# Shaping a nanobody against a pentapeptide repeat protein

The target, a pentapeptide repeat-containing protein from an unclassified Thermosynechococcus: MRQLLETRQCPNCDLRGANLMDANLFKANLAGANLEGAYLAGANLFGANLERANLNRASLYLAILVNANLAGAQLVGTRLTLTNLVNANLSGANLENAVMKGANMIDVDLTAANLKGADLDRANLSGANLRQTIFDRPPSP

The starting nanobody: QVQLQESGGGLVQAGGSLRLSCAASGSSVSTSIMTWYRQAPGKQREWVATMTSSGTINYASSVEGRFTLSRDNAKNTVYLQMNSLKPEDTAVYYCNLKRGKDSYWGQGTQVTVSS

Folding the sequences together gives this model.
Amino acid sequence: MRQLLETRQCPNCDLRGANLMDANLFKANLAGANLEGAYLAGANLFGANLERANLNRASLYLAILVNANLAGAQLVGTRLTLTNLVNANLSGANLENAVMKGANMIDVDLTAANLKGADLDRANLSGANLRQTIFDRPPSP
Amino acid sequence: QVQLQESGGGLVQAGGSLRLSCAASGSSVSTSIMTWYRQAPGKQREWVATMTSSGTINYASSVEGRFTLSRDNAKNTVYLQMNSLKPEDTAVYYCNLKRGKDSYWGQGTQVTVSS
Repeated sequence: MRQLLETRQCPNCDLRGANLMDANLFKANLAGANLEGAYLAGANLFGANLERANLNRASLYLAILVNANLAGAQLVGTRLTLTNLVNANLSGANLENAVMKGANMIDVDLTAANLKGADLDRANLSGANLRQTIFDRPPSP
Repeated sequence: QVQLQESGGGLVQAGGSLRLSCAASGSSVSTSIMTWYRQAPGKQREWVATMTSSGTINYASSVEGRFTLSRDNAKNTVYLQMNSLKPEDTAVYYCNLKRGKDSYWGQGTQVTVSS
């Protein structure tokens, strides 16, 4: 925790359940970090590198993730209500059962992302890249 | 109570055209994410095209330039116009409506493209 807040460098760190509410994580390097169950509400993650990070069940209410790299991240059951994801890279991310109510996802890259069971109520997907995005499987004949 | 009814499938010669329809009741296509998938016998499901509520459209590379997704809000219906059809487009085509957390499927409509 101290390393992250002082240097904004914490690749592959164990941050499970960390209290990072309102933290200044501008352009932080969190690649591969374990943020499972972390509290990130209101955090500034503008331009942060979260590539392949584990954010399962984390809370990101009102967090700023503009221009963030979340490629290949695990976001299962993650709370992204009203999160600002403009121009974020979520390609290949696992967002199964994520809650994204009212999220700002303008120009987001969701190429090949898994959105099975995700709640996109009132999410703004204008300009989003949804190529190969998985929402659900068709029923078997 | 949301129901989707696909129609417009059939048998067509290679190079031909078909227009698939997905008529919705119980939910509005204009406020939903509307997606077409297809599944050929013995193959995994393949994403074809998606339209967001804002009207942003994405196509699979295998159909881009040949297929056109549109909607008619007054009829609560989305259309998939399929031109320059190839035998590899043969599949059951499924419409999906996603609103919030909920996802709804039609029964599918068969498209068969003969060489």

The site lies in loops between the target's Leu115 and Pro139, mixing hydrophobic side chains with exposed backbone. All structures and binding outcomes here are computed by a model, not measured. Numbering is sequential along each chain, without an antibody scheme.

Substitutions are always in the nanobody, and the residues they contact belong to the target. Each variant is compared with the parent sequence, the best design so far.

## 1. Positions 35 and 50

Thr35 in CDR1 grazes the target's Phe135, while Thr50 in CDR2 brushes Leu130 and Phe135. What happens with leucine in place of Thr35 and asparagine in place of Thr50?

Prediction: The variant is predicted to bind far better, and both substitutions carry forward. Leu35 packs against Phe135, while Asn50 rests on Leu130 and hydrogen-bonds to its backbone. Longer side chains probably close gaps, though their contributions cannot be separated here. Elsewhere, the nanobody's Ser54 loses a hydrogen bond to Ser126, and its Lys98 leaves Leu120.

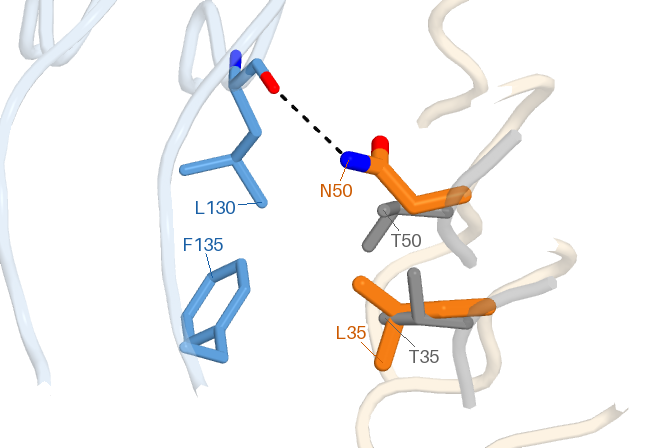
Leu35 and Asn50 (orange) and the threonines they replace (gray) are shown with the target's Leu130 and Phe135 (blue). Throughout, dashed lines are the polar contacts of just the one model drawn; some don't hold up in repeat predictions, and the text doesn't count them.

## 2. Position 98

Lys98 in CDR3 hydrogen-bonds to the target's Ala118 backbone and lies against Phe135. How does tyrosine in place of Lys98 fare?

Prediction: Predicted affinity increases, and Tyr98 joins the parent sequence. It keeps both contacts and adds packing on Leu120. An aromatic ring with a polar tip likely suits these hydrophobic neighbours better than a flexible, charged chain.

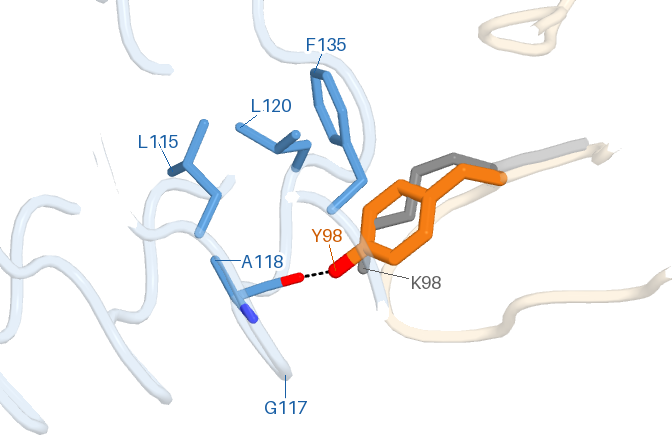
Tyrosine in place of Lys98, with the target's Ala118, Leu120 and Phe135.

## 3. Positions 50 and 52

Asn50 holds the target's Leu130, and Thr52 in CDR2 sits against Leu125. What follows from phenylalanine in place of both Asn50 and Thr52?

Prediction: Predicted binding is much weaker, and no reliable bound arrangement emerges. The rings may be too bulky, and phenylalanine cannot supply asparagine's hydrogen bond.

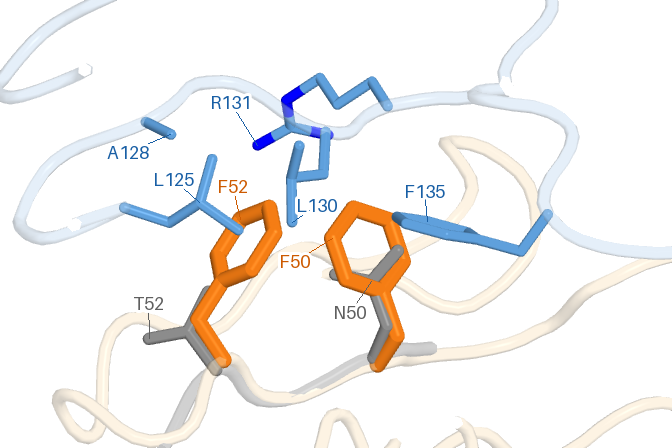
Phe50 and Phe52, overlaid on the parent's pose, with the target's Leu125 and Leu130.

## 4. Positions 35 and 54

Leu35 contacts the target's Phe135, and Ser54 in CDR2 touches Ser126. What about threonine in place of Leu35 with asparagine in place of Ser54?

Prediction: The modelled interaction gets much weaker. Asn54 gains hydrogen bonds to the Leu125 and Ser126 backbone, but Thr35 has no stable contact, and the nanobody's Asn58 slips off Asn129. The lost packing may outweigh the new bonds.

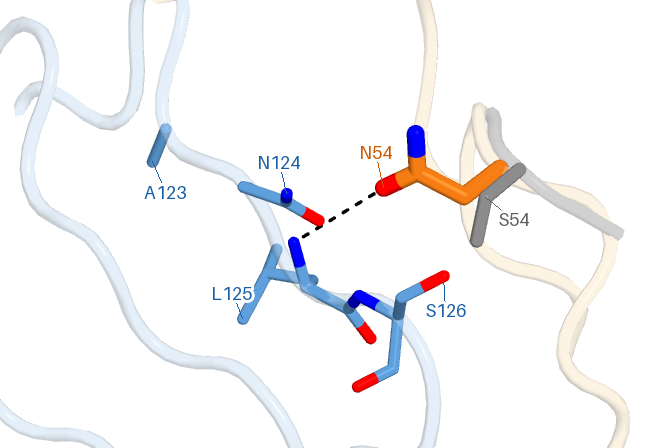
Asparagine in place of Ser54, with the target's Leu125 and Ser126.

## 5. Position 35

Leu35 still packs against the target's Phe135. What does threonine in place of Leu35 do alone?

Prediction: This variant is expected to be a far weaker binder. Thr35 hardly reaches the ring, suggesting that leucine's hydrophobic reach matters. This substitution could account for the previous result without any harm from Asn54.

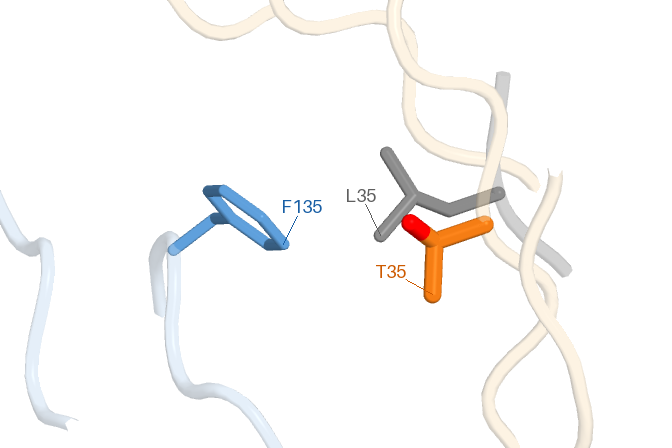
Threonine in place of Leu35, with the target's Phe135.

## 6. Positions 56 and 58

In CDR2, Thr56 touches the target's Gly127 and hydrogen-bonds to its backbone. Asn58 bonds to the Leu130 backbone and lies along Asn129, Leu130 and Arg131. How do histidine in place of Thr56 and tyrosine in place of Asn58 compare?

Prediction: Predicted affinity decreases sharply, and the model cannot place the nanobody with confidence. Rings may be unable to reproduce the close backbone bonds of small polar residues, though either substitution could be responsible.

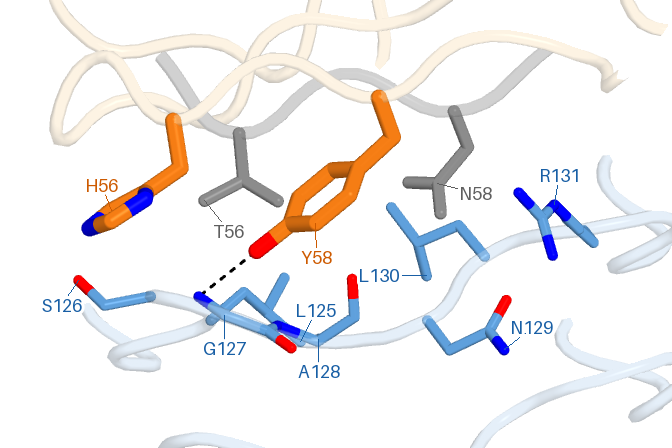
His56 and Tyr58, with the target's stretch from Gly127 to Arg131.

## 7. Positions 35 and 100

Leu35 meets the target's Phe135, while Gly100 in CDR3 pairs backbone to backbone with Leu120. What results from isoleucine in place of Leu35 and alanine in place of Gly100?

Prediction: The variant is predicted to bind far worse. Both contacts persist, so they do not explain the drop. Isoleucine's earlier branching may fit poorly, or the loop may need glycine's flexibility.

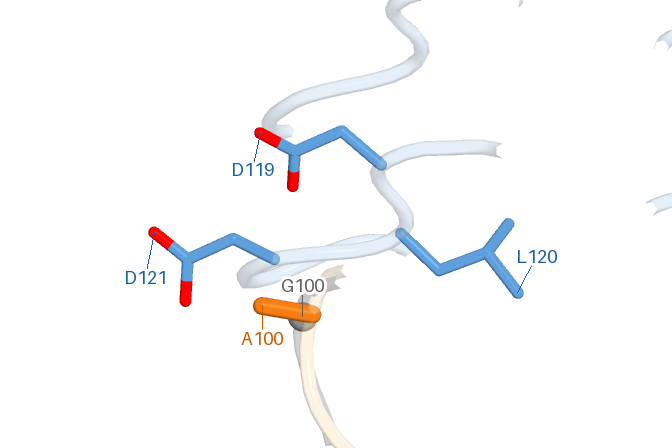
Alanine in place of Gly100, with the target's Asp119, Leu120 and Asp121.

## 8. Positions 56 and 100

Thr56 packs on and bonds to the target's Gly127, and Gly100 bonds to Leu120. What is the effect of serine in place of Thr56 and histidine in place of Gly100?

Prediction: Predicted binding is much weaker. Ser56 keeps the hydrogen bond but loses the packing, and the nanobody's Asn58 leaves Asn129. His100 keeps the backbone bond and adds contact with Asp121. The missing methyl group, the loss of glycine, or both may be costly.

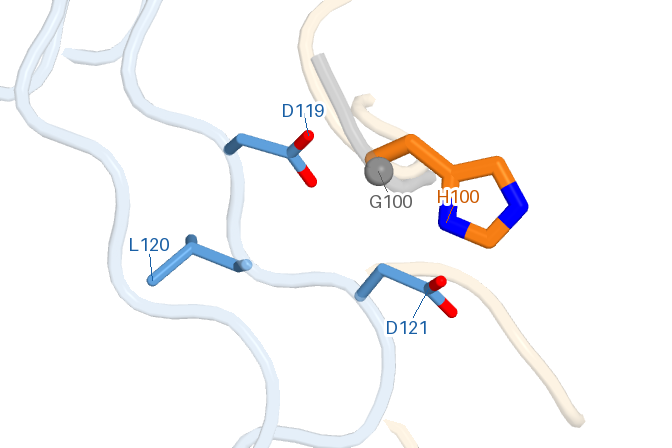
Histidine in place of Gly100, with the target's Leu120 and Asp121.

## 9. Position 58

Asn58 spans the target's Asn129 to Arg131, bonding to the Leu130 backbone. What happens with glycine in place of Asn58?

Prediction: The modelled interaction gets far weaker, leaving no dependable pose. This lone substitution suggests that the asparagine side chain anchors CDR2 to the target's backbone.

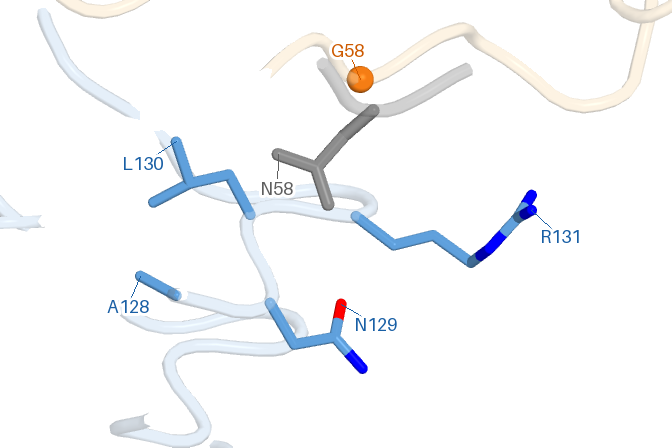
Glycine in place of Asn58, with the target's Asn129, Leu130 and Arg131.

## 10. Positions 59 and 100

Tyr59 in CDR2 and Gly100 use their backbones to bond with the target's Arg131 and Leu120, respectively. How do phenylalanine in place of Tyr59 and tyrosine in place of Gly100 fare?

Prediction: Predicted affinity decreases. Both bonds survive and Tyr100 also touches Asp121, so the contacts offer no explanation. A preference for glycine fits all three replacements at 100, but each came with another substitution.

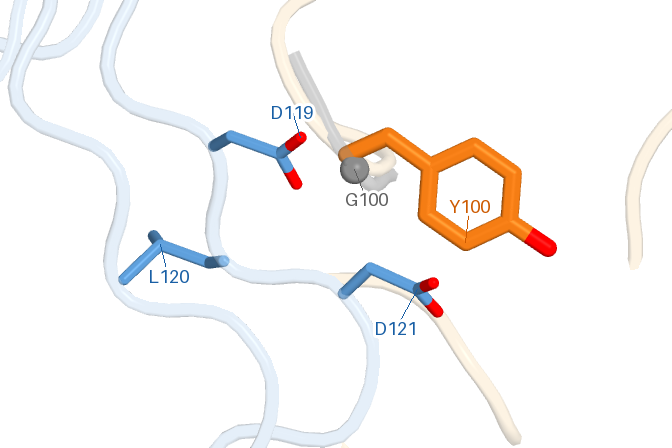
Tyrosine in place of Gly100, with the target's Leu120 and Asp121.

## 11. Position 35

Leu35 rests on the ring of the target's Phe135. What about phenylalanine in place of Leu35?

Prediction: The variant is expected to be a much weaker binder. Phe35 still packs on Phe135, so lost contact is not the explanation. Taken with the threonine and isoleucine variants, this suggests that leucine's size and shape matter beyond hydrophobicity.

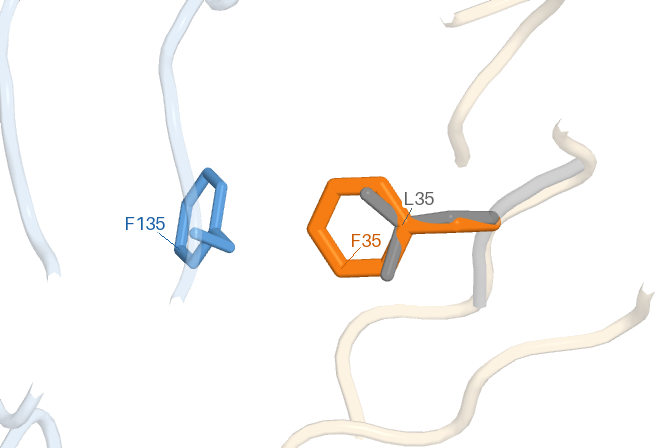
Phenylalanine in place of Leu35, with the target's Phe135.

## 12. Positions 56 and 98

Thr56 holds the target's Gly127, while Tyr98 bonds to Ala118 and packs on Leu120 and Phe135. What follows from serine in place of Thr56 and glycine in place of Tyr98?

Prediction: Predicted binding is far weaker, with no convincing placement on the target. Removing the ring plausibly leaves a hydrophobic gap, although Ser56 may contribute.

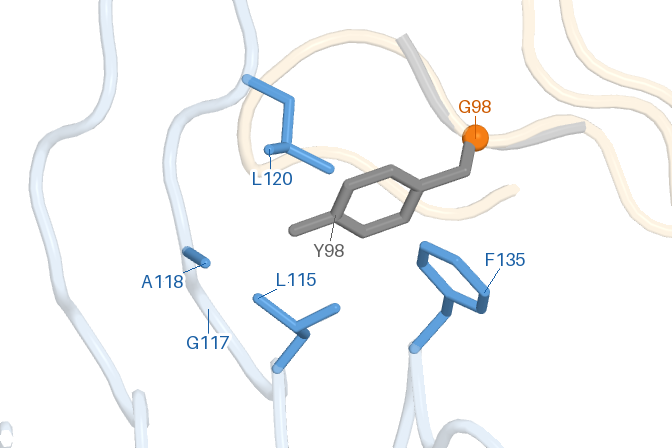
Glycine in place of Tyr98, overlaid on the parent's pose, with the target's Ala118, Leu120 and Phe135.

## 13. Positions 50 and 52

Asn50 bonds to the target's Leu130 backbone, and Thr52 touches Leu125. How do tryptophan in place of Asn50 and histidine in place of Thr52 compare?

Prediction: The variant is predicted to bind much worse, and its pose is uncertain. These rings can donate hydrogen bonds yet fare poorly like the phenylalanines, pointing to crowding at one or both positions.

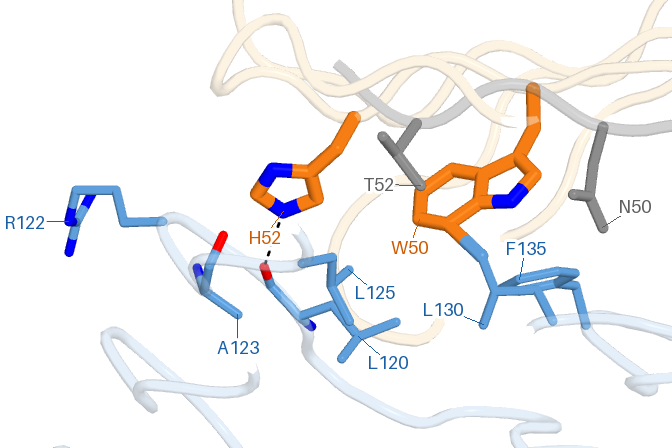
Trp50 and His52, with the target's Leu125, Leu130 and Phe135.

## 14. Positions 33 and 54

Ile33 in CDR1 contacts the target's Phe135, and Ser54 touches Ser126. What results from valine in place of Ile33 and glutamine in place of Ser54?

Prediction: The modelled interaction gets stronger, and both substitutions carry forward. Val33 retains the Phe135 contact. Gln54 hydrogen-bonds to the Ala123 and Leu125 backbone and packs along Asn124, Leu125 and Ser126. Its longer reach is a plausible cause, but neither substitution is tested alone.

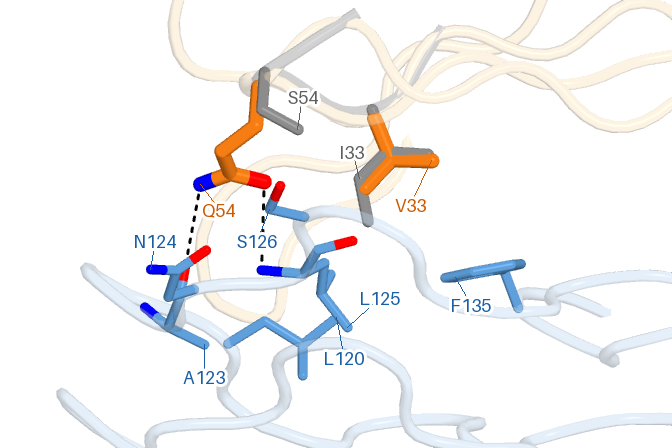
Val33 and Gln54, with the target's Phe135 and Ala123 to Ser126.

## 15. Position 98

Tyr98 now bonds to the backbone of the target's Leu115 and Ala118, and packs on Leu120 and Phe135. What does lysine in place of Tyr98 do in this parent sequence?

Prediction: Predicted affinity decreases steeply. Lys98 finds no lasting contact, the nanobody shifts, and its Asn58 loses a hydrogen bond to the Ala128 backbone. Tyrosine's ring and hydroxyl probably help steady the whole interface.

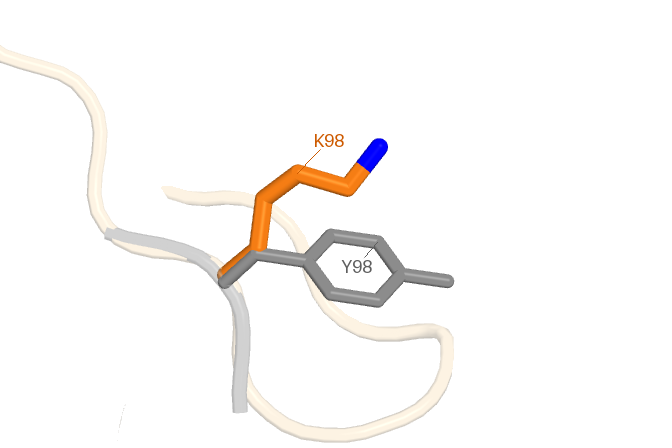
Lysine in place of Tyr98, with the parent overlaid on the new pose and no target residue near enough to draw.

## The resulting design

Variant 14 is best overall, carrying Val33, Leu35, Asn50, Gln54 and Tyr98. It is predicted to bind far better than the starting nanobody, with a confidently modelled interface.

Its sequence: QVQLQESGGGLVQAGGSLRLSCAASGSSVSTSVMLWYRQAPGKQREWVANMTSQGTINYASSVEGRFTLSRDNAKNTVYLQMNSLKPEDTAVYYCNLYRGKDSYWGQGTQVTVSS

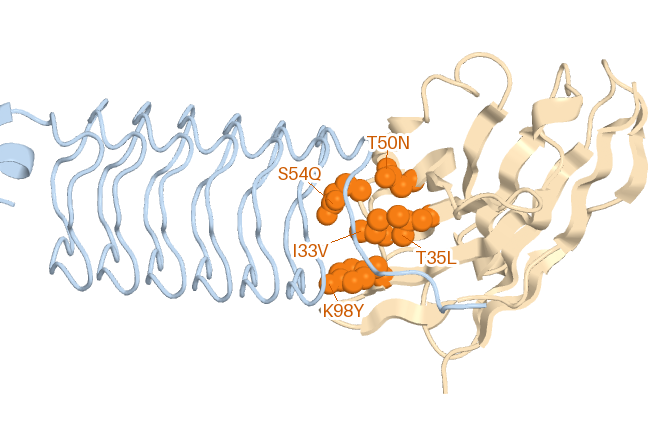
The final complex, with the target pale blue, the nanobody pale orange and side chains that differ from the start as orange spheres.

## What this target wants

The predictions favor a fitted hydrophobic cluster around the target's Phe135: leucine at nanobody position 35 and tyrosine at 98, with valine accommodated at 33. Along the target's backbone from Ala123 to Leu130, they favor neutral hydrogen-bonding side chains from the nanobody: Asn50, Gln54, Thr56 and Asn58. Single substitutions support Leu35, Asn58 and Tyr98, while the other preferences rest on paired changes.

The predictions argue against threonine or phenylalanine at 35, lysine at 98 and glycine at 58. With less certainty about the individual positions, they also disfavor rings at 50, 52, 56 and 58, serine at 56, and any of the tested replacements for Gly100.